# Side-chain swaps in a nanobody against archaeal glutaredoxin 3

Target, glutaredoxin 3 from Archaea (possibly one domain of it): MEIEMYYKPGCPFCMAAEKLFLSKKRNPKKINLLELGKDKLEELSEKSGGWKTAPMIFIDGKFYGGYSDVKKLDDEGKLDNILTTQQ

Starting nanobody, numbered sequentially along the chain: EVQLQESGGGLVQAGGSLRLSCAASGSISGDYLMGWYRQAPGKQREVVAVIFSDGLEFYVDSVKGRFTISRDNAKNTVYLQMNSLKPEDTAVYYCNVSLESDPSYQEWGKGTLVTVSS

A model of the two together, with the target as the first chain:
């Protein structure tokens, strides 16, 4: 199970998202949006349905939105289930 | 719409302290984060500290342990307690509000100058 977080430097919502995952003992893979080439940015736009803000959060390849979306899942008690490894 | 009023800037000697305040007036729908950014001459504006509506706090590494952000939700006011000030903290400090549901929405104060002399 892998968390990918596409972020921008100095973004408070990106910092908050990282801390949320760390509080769940998960280290997100952080990818700096400003270092990506055009082809990768187009791929992310397609996978996210045109998402415009940072962070962009993928869990096991599925797009979950930004900080507020993941925070809402956690407030509703759903994030732990999403992060649980089935083995 | 939201209007932001900063206060508390000024001239202080290195090692000293200042407390910045920023009151938000007007109405905003939804939860919002408040924070402080700063811009030194010849540099880009950078985040200093932010505090979310649920009390979660974040600091840039260069101020961690020296600055403390807090908010009074009843007064819609955010504070920045700046201790152990250094000359490199000299900058115009800006109050900022952003919607937690829509980070592209932002409002900025006019800024307050903090000067730290050696």
């Amino acid at each position: 199970m892998e968390i990918e977080m596409y972020y921008k430097p100095g973004c408070p919502f990106c910092m908050a998202a990282e801390k949320l995952f760390l509080s769940k003992k998960r280290n997100p893979k952080k990818i700096n949006l400003l270092e990506l080439g055009k082809d990768k940015l187009e791929e992310l736009s397609e996978k996210s349905g045109g998402w415009k803000t940072a962070p962009m959060i993928f869990i096991d390849g599925k797009f979950y939105g930004g900080y507020s979306d993941v925070k809402k899942l956690d407030d509703e008690g759903k994030l732990d289930n999403i992060l649980t490894t089935q083995q | 719409e939201v209007q932001l009023q900063e206060s508390g800037g000024g001239l202080v000697q290195a090692g000293g302290s200042l407390r910045l305040s920023c009151a938000a007036s007007g109405s905003i729908s939804g939860d919002y984060l408040m924070g402080w950014y700063r811009q030194a001459p010849g540099k880009q504006r950078e985040v200093v500290a932010v505090i979310f509506s649920d009390g979660l706090e974040f600091y840039v590494d260069s101020v961690k342990g020296r600055f403390t952000i807090s908010r009074d939700n009843a007064k819609n006011t955010v504070y920045l307690q700046m201790n152990s000030l250094k000359p490199e903290d000299t900058a115009v400090y800006y109050c900022n509000v952003s919607l937690e549901s829509d980070p592209s929405y932002q409002e900025w104060g006019k800024g307050t100058l903090v000067t730290v002399s050696s």

All structures were computed, and every verdict on binding came from a prediction of interface quality rather than a measurement.

## Step 1: L to N at position 56, F to L at 58, S to K at 98

With these swaps in the binder's CDR2 and CDR3, predicted affinity rose sharply. L58 covered the target's M15, A16 and K19 as F58 had, so that patch did not seem to need an aromatic ring. N56 only grazed target K19 and Y67, whereas L56 had rested against K19. K98 inherited the serine's contact with target F13. These modest shifts left the gain unexplained, and the swaps entered the running best together.

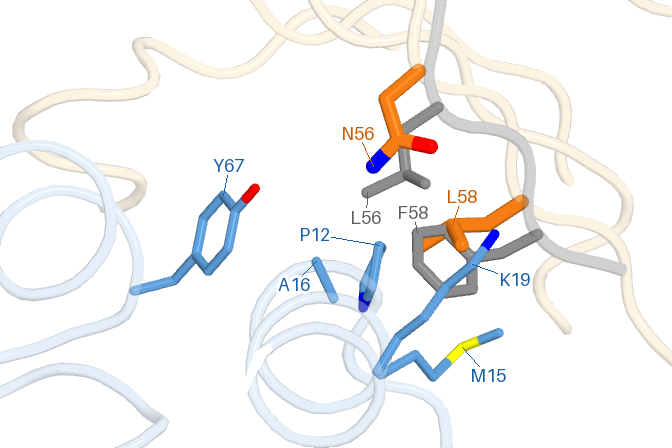
Binder F to L at 58 and L to N at 56 near target P12, M15, A16, K19 and Y67, with old side chains gray, new ones orange and target residues blue. The close-ups each come from a single predicted structure, whose polar contacts are dashed; a bond that most other predictions lack is treated as absent in the text.

## Step 2: Y to N at position 59

This CDR2 swap was predicted to be tolerated. Binder Y59 had merely brushed target M15, and N59 made no lasting contact, suggesting that the ring contributed little. The running best kept its tyrosine.

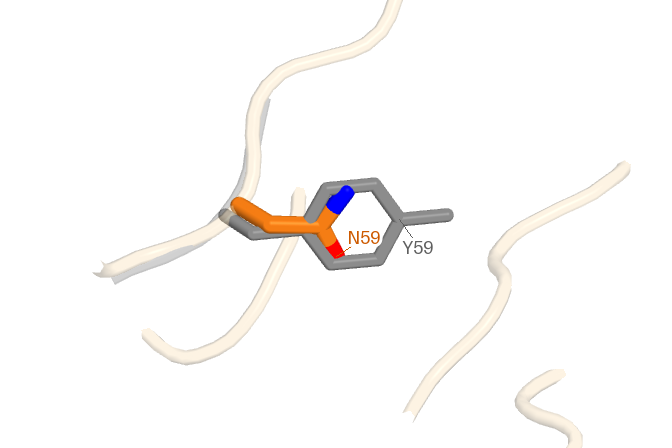
Binder Y to N at 59, with no target residue close enough to draw.

## Step 3: F to Y at position 52, S to L at 101

The pair was predicted to be severely damaging and was discarded. In CDR2, binder F52 had lain against target F13, A16 and Y67, while S101 in CDR3 had skimmed target S68. The variant could not be placed reliably. An added hydroxyl may have been costly in the nonpolar site around position 52, though the leucine could also have been responsible.

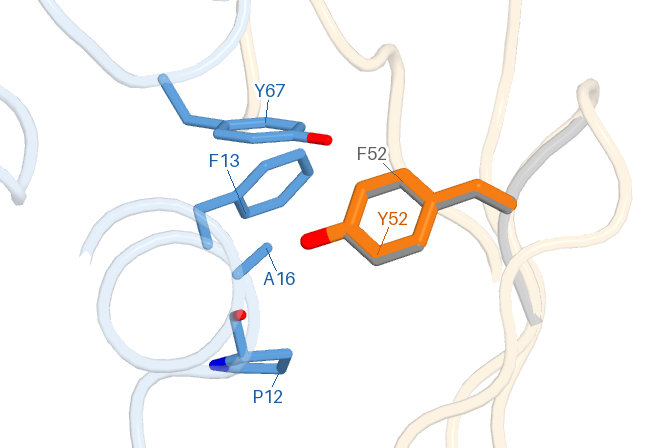
Binder F to Y at 52, laid onto the earlier pose, with target P12, F13, A16 and Y67.

## Step 4: E to I at position 57, K to A at 98

Predicted affinity held about level after these swaps. Binder E57 had hardly met target K19, and I57 hydrogen-bonded to it through the backbone, which requires no particular side chain. A98 still touched target F13, although framework V47 left target G10. The long lysine appeared dispensable in this setting, but the running best stayed unchanged.

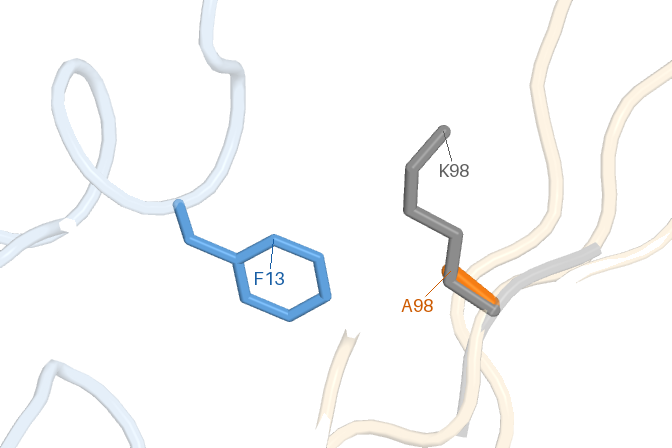
Binder K to A at 98 beside target F13.

## Step 5: L to I at position 33

This CDR1 swap alone made predicted affinity fall steeply. Binder L33 had sat against target P12 and F13, and with I33 no dependable pose emerged. Isoleucine matches leucine in size but branches nearer the backbone, so shape was the likely problem. Leucine was retained.

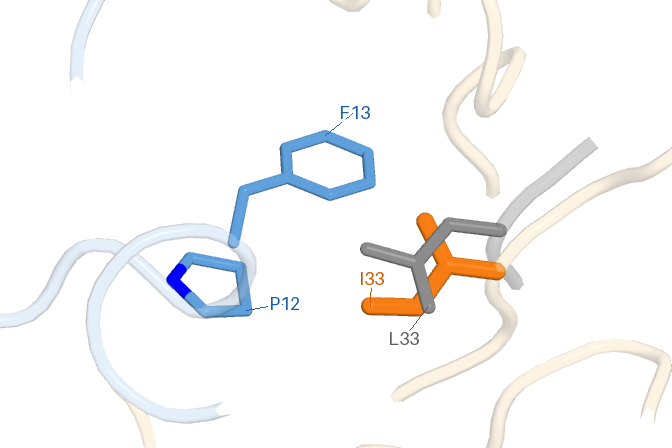
Binder L to I at 33 beside target P12 and F13.

## Step 6: L to A at position 33, S to K at 101

Together these swaps were predicted to be advantageous, and they joined the running best. Binder A33 kept the contacts with target P12 and F13 using only a methyl group. Where S101 had scarcely reached target S68, K101 hydrogen-bonded to it, lay against W51 and formed a salt bridge with D69. Lysine suits such a site, offering a hydrocarbon stem for the ring and a positive tip for the acid.

Binder D31, V47 and F52 gained contacts with target S68, M15 and P12, respectively. Binder D54 lost its salt bridge to target K71, K98 left target F13, and V47 left G10. Neither swap could be credited alone.

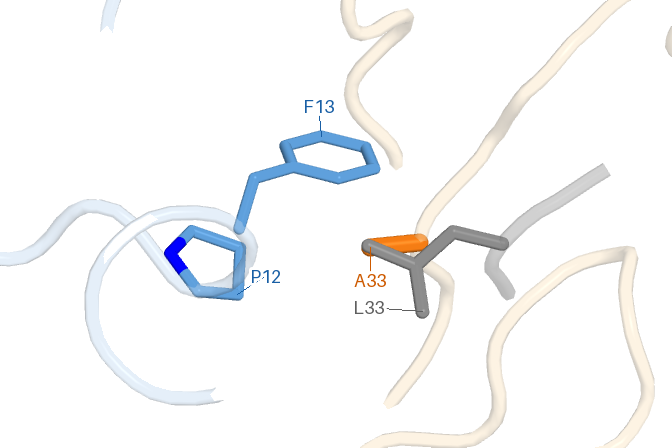
Binder L to A at 33 beside target P12 and F13.

## Step 7: V to S at position 50, L to G at 58, K to D at 101

Predicted affinity fell sharply, and the set was dropped. Binder S50 still met target P12, as the valine had, but G58 gave up the leucine's contacts with target M15 and K19. D101 lost the lysine's hold on target W51 and D69 and only grazed S68. Both the missing nonpolar surface and an acid placed near D69 probably hurt. Restoring the salt bridge from binder D54 to target K71 did not compensate.

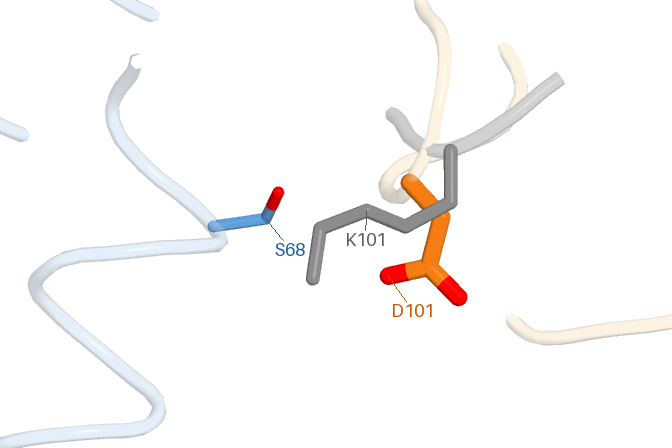
Binder K to D at 101 near target S68, with the old binder laid onto the new pose.

## Step 8: D to I at position 31, A to W at 33, N to F at 56

These CDR1 and CDR2 swaps were predicted to be highly damaging, and none was kept. Binder D31 and N56 had hydrogen-bonded to target S68 and Y67, respectively, which their nonpolar replacements could not do. Tryptophan may also have crowded target P12 and F13, where alanine had fitted. With no credible pose, the causes could not be separated.

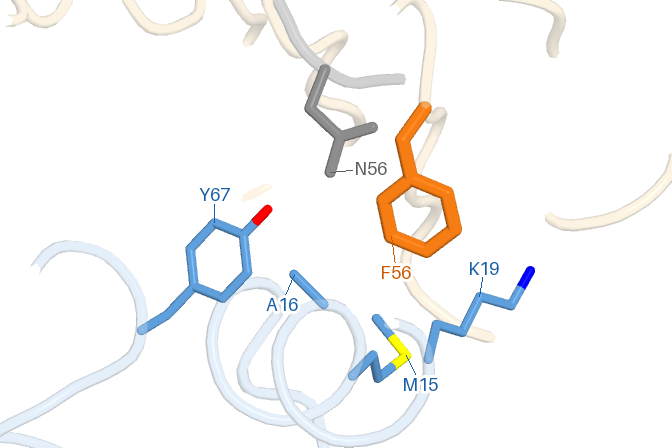
Binder N to F at 56 near target M15, A16, K19 and Y67.

## Step 9: Q to E at position 106

This CDR3 swap raised predicted affinity and was carried forward. Neither binder Q106 nor E106 stayed in contact with the target, so the contacts offered no explanation. An indirect effect on charge balance or loop shape was possible.

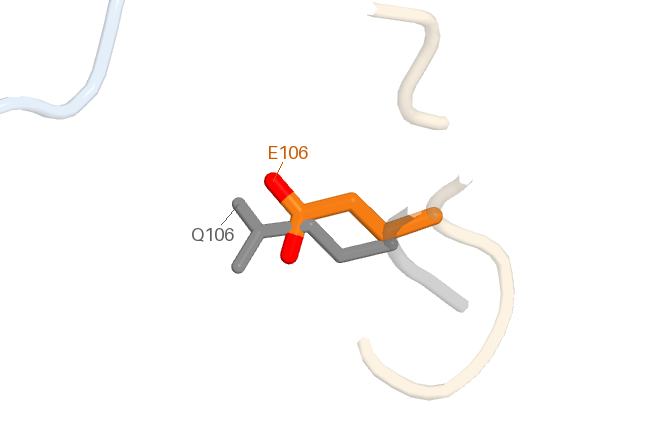
Binder Q to E at 106, with no target residue near enough to show.

## Step 10: D to A at position 31

Trimming this CDR1 side chain was predicted to be very damaging. Binder D31 had both pressed against and hydrogen-bonded to target S68, whereas A31 had no persistent contact. Since nothing else was swapped, the aspartate evidently mattered, perhaps as a short polar partner for the serine. It stayed in the running best.

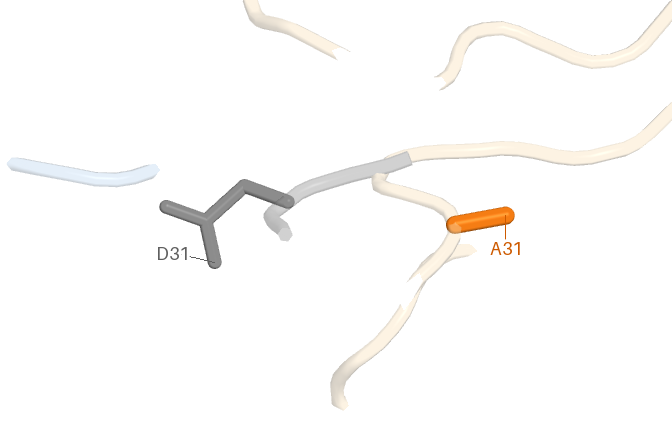
Binder D to A at 31, with the old binder laid onto the new pose and no target residue in drawing range.

## Step 11: K to R at position 98, E to D at 100, P to E at 103

These CDR3 swaps brought a large fall in predicted affinity and were set aside. Binder R98 kept the lysine's contact with target P12 and added a hydrogen bond to the G10 backbone. E103 traded the proline's contact with target T53 for a salt bridge to K8.

Binder E100 had lain along target F13 and Y67, hydrogen-bonding to S68 and to the backbone of Y67 and S68. The shorter D100 retained F13 and S68 but lost Y67, and binder D31 lost its bond to S68. Reduced reach, or a looser loop without proline, may have outweighed the new polar contacts.

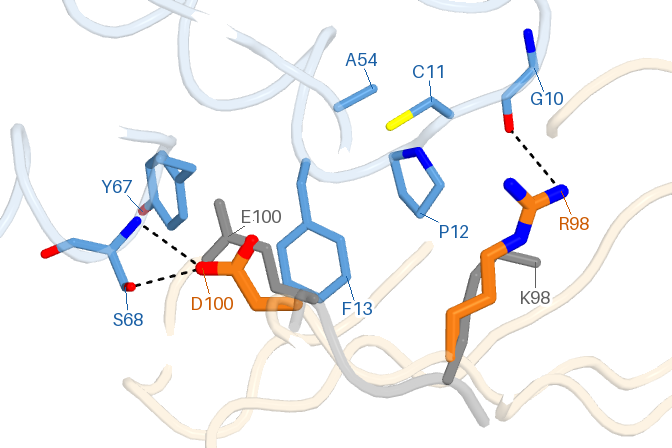
Binder E to D at 100 and K to R at 98 among target G10, P12, F13, Y67 and S68.

## Step 12: D to E at position 31, E to Y at 100

This pair was predicted to be strongly damaging and was not adopted. Binder E31 kept the aspartate's charge but lost its hydrogen bond to target S68. Y100 spread over target F13, G66, Y67 and S68, hydrogen-bonding to D69 and nearby backbone, while binder K101 lost its salt bridge to D69. The broader footprint may have come at the expense of better-matched interactions.

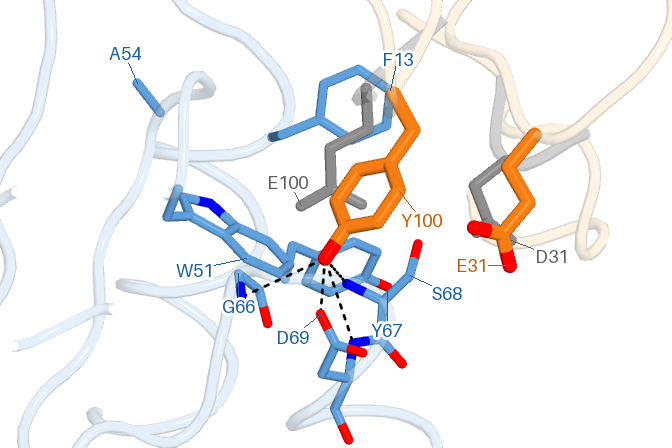
Binder E to Y at 100 and D to E at 31 with target F13, G66, Y67, S68 and D69.

## Step 13: F to I at position 52, N to M at 56, L to I at 99

Predicted affinity rose, and these swaps passed into the running best. Binder I52 kept the phenylalanine's contacts with target P12, F13 and A16 but released Y67. M56 replaced the asparagine's hydrogen bond to Y67 with packing across target A16, K19 and Y67. The flexible methionine plausibly filled space beside the smaller isoleucine, though neither was tested alone. In CDR3, I99 only brushed target F13, like L99.

Binder Y37 gained a hydrogen bond to the target's G10 backbone, and L58 reached target P12. Binder D31 still touched target S68 but lost its hydrogen bond, so that bond alone was apparently not essential.

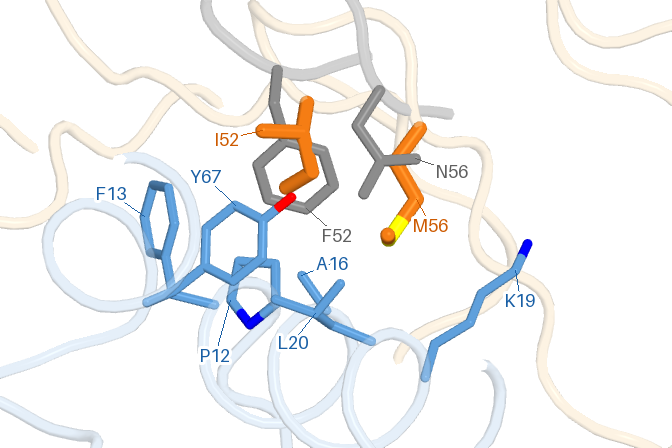
Binder F to I at 52 and N to M at 56 against target P12, F13, A16, K19 and Y67.

## Step 14: Y to L at position 32, V to D at 50, I to M at 52

The combination was predicted to be heavily damaging, leaving the running best unchanged. Binder position 32 remained at the fringe of target F13, and M52 added target Y67 to the isoleucine's contacts. D50 met target P12 as the valine had, while binder V47 lost target M15. Placing a charge against the nonpolar proline ring was a plausible cause, though it was not isolated.

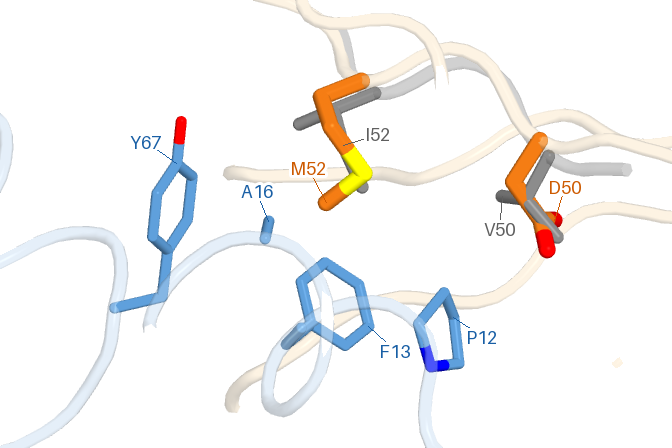
Binder I to M at 52 and V to D at 50 near target P12, F13, A16 and Y67.

## Step 15: A to P at position 33, D to I at 54, E to R at 57

Predicted affinity fell a long way, and the swaps were abandoned. Binder A33 had touched target P12 and F13, D54 had packed against and hydrogen-bonded to target Y67, and the E57 backbone had bonded to target K19. The variant found no convincing pose. Proline may have strained the backbone, isoleucine lacked the aspartate's bonding group, and arginine may have been repelled by K19.

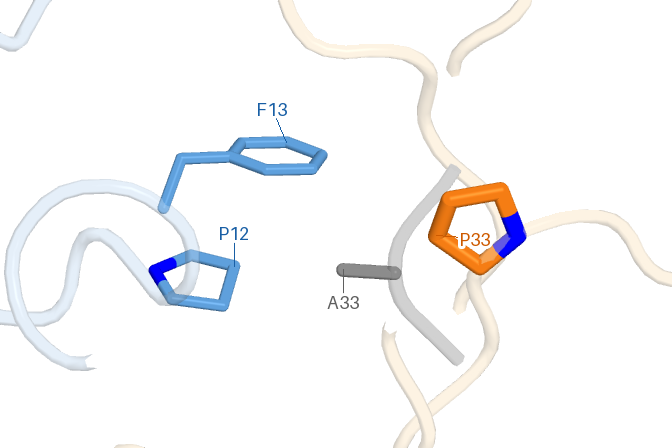
Binder A to P at 33 beside target P12 and F13.

## Step 16: D to V at position 31, D to W at 54, M to V at 56

These swaps were predicted to be deeply damaging and went no further. They removed the binder's acidic partners for target S68 and Y67 and shortened the side chain spanning target A16, K19 and Y67. No trustworthy pose remained to show which loss mattered most.

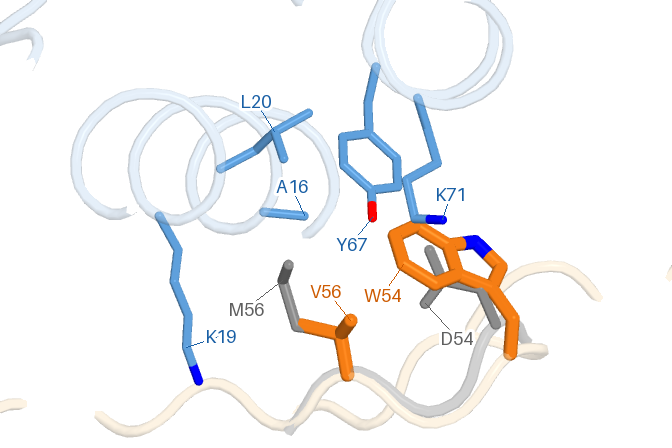
Binder M to V at 56 and D to W at 54, laid onto the earlier pose, with target A16, K19, L20, Y67 and K71.

## Step 17: Y to R at position 32, L to E at 58

Predicted affinity fell with this pair, which was not retained. Binder R32, like the tyrosine, just grazed target F13. Of the leucine's contacts with target P12, M15, A16 and K19, E58 kept only M15 and formed no salt bridge to K19. Binder D31 also left target S68. The patch under position 58 seemed to prefer nonpolar cover despite its lysine.

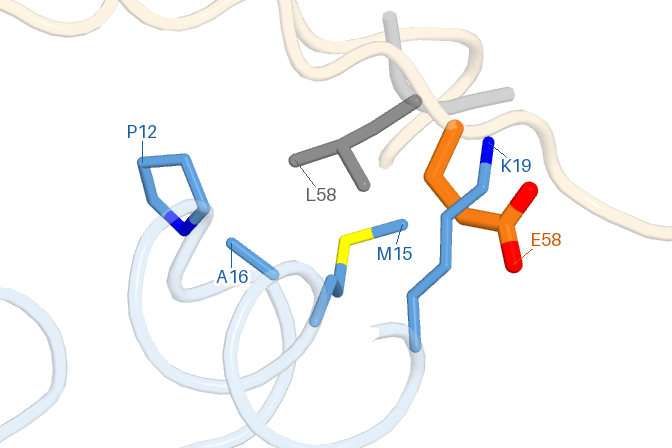
Binder L to E at 58 near target P12, M15, A16 and K19.

## What the target wants from a binder

The best design came from step 13 and included swaps from steps 1, 6 and 9. Its predicted affinity was far above that of the start, and its interface was modelled with confidence.

Final nanobody: EVQLQESGGGLVQAGGSLRLSCAASGSISGDYAMGWYRQAPGKQREVVAVIISDGMELYVDSVKGRFTISRDNAKNTVYLQMNSLKPEDTAVYYCNVKIEKDPSYEEWGKGTLVTVSS

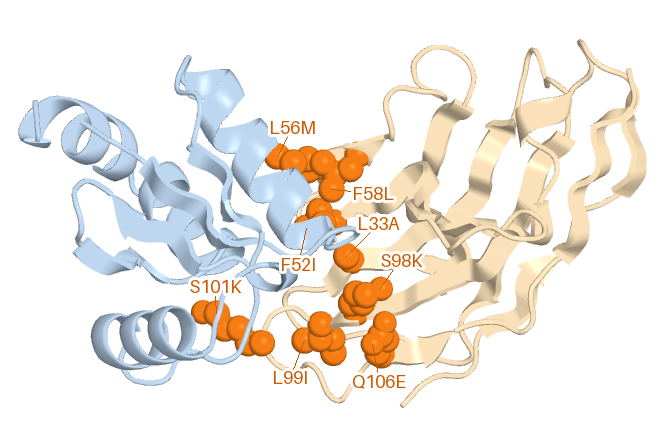
The final complex, with the target pale blue, the binder pale orange and side chains that differ from the start as orange spheres.

The predictions favored well-fitted nonpolar side chains over the target's helical P12, F13, M15 and A16 and the adjacent K19. The binder supplied a small A33, aliphatic V50, I52 and L58, and a flexible M56 that extended to target Y67.

Around target Y67, S68 and D69, they favored polar groups of the right length: binder D31 against S68, D54 bonding to Y67, E100 bonding to S68 and neighboring backbone, and K101 pairing with D69 while resting on W51. Binder E106 helped without any steady contact.

The clearest swaps to avoid, each tested alone, were isoleucine at binder position 33 and alanine at 31. Combined swaps also argued, less firmly, against tryptophan or proline at 33, polar groups at 50, glycine or an acid at 58, an acid at 101, and replacing D54 or E100. New hydrogen bonds and salt bridges did not reliably raise predicted affinity when existing contacts were lost along the way.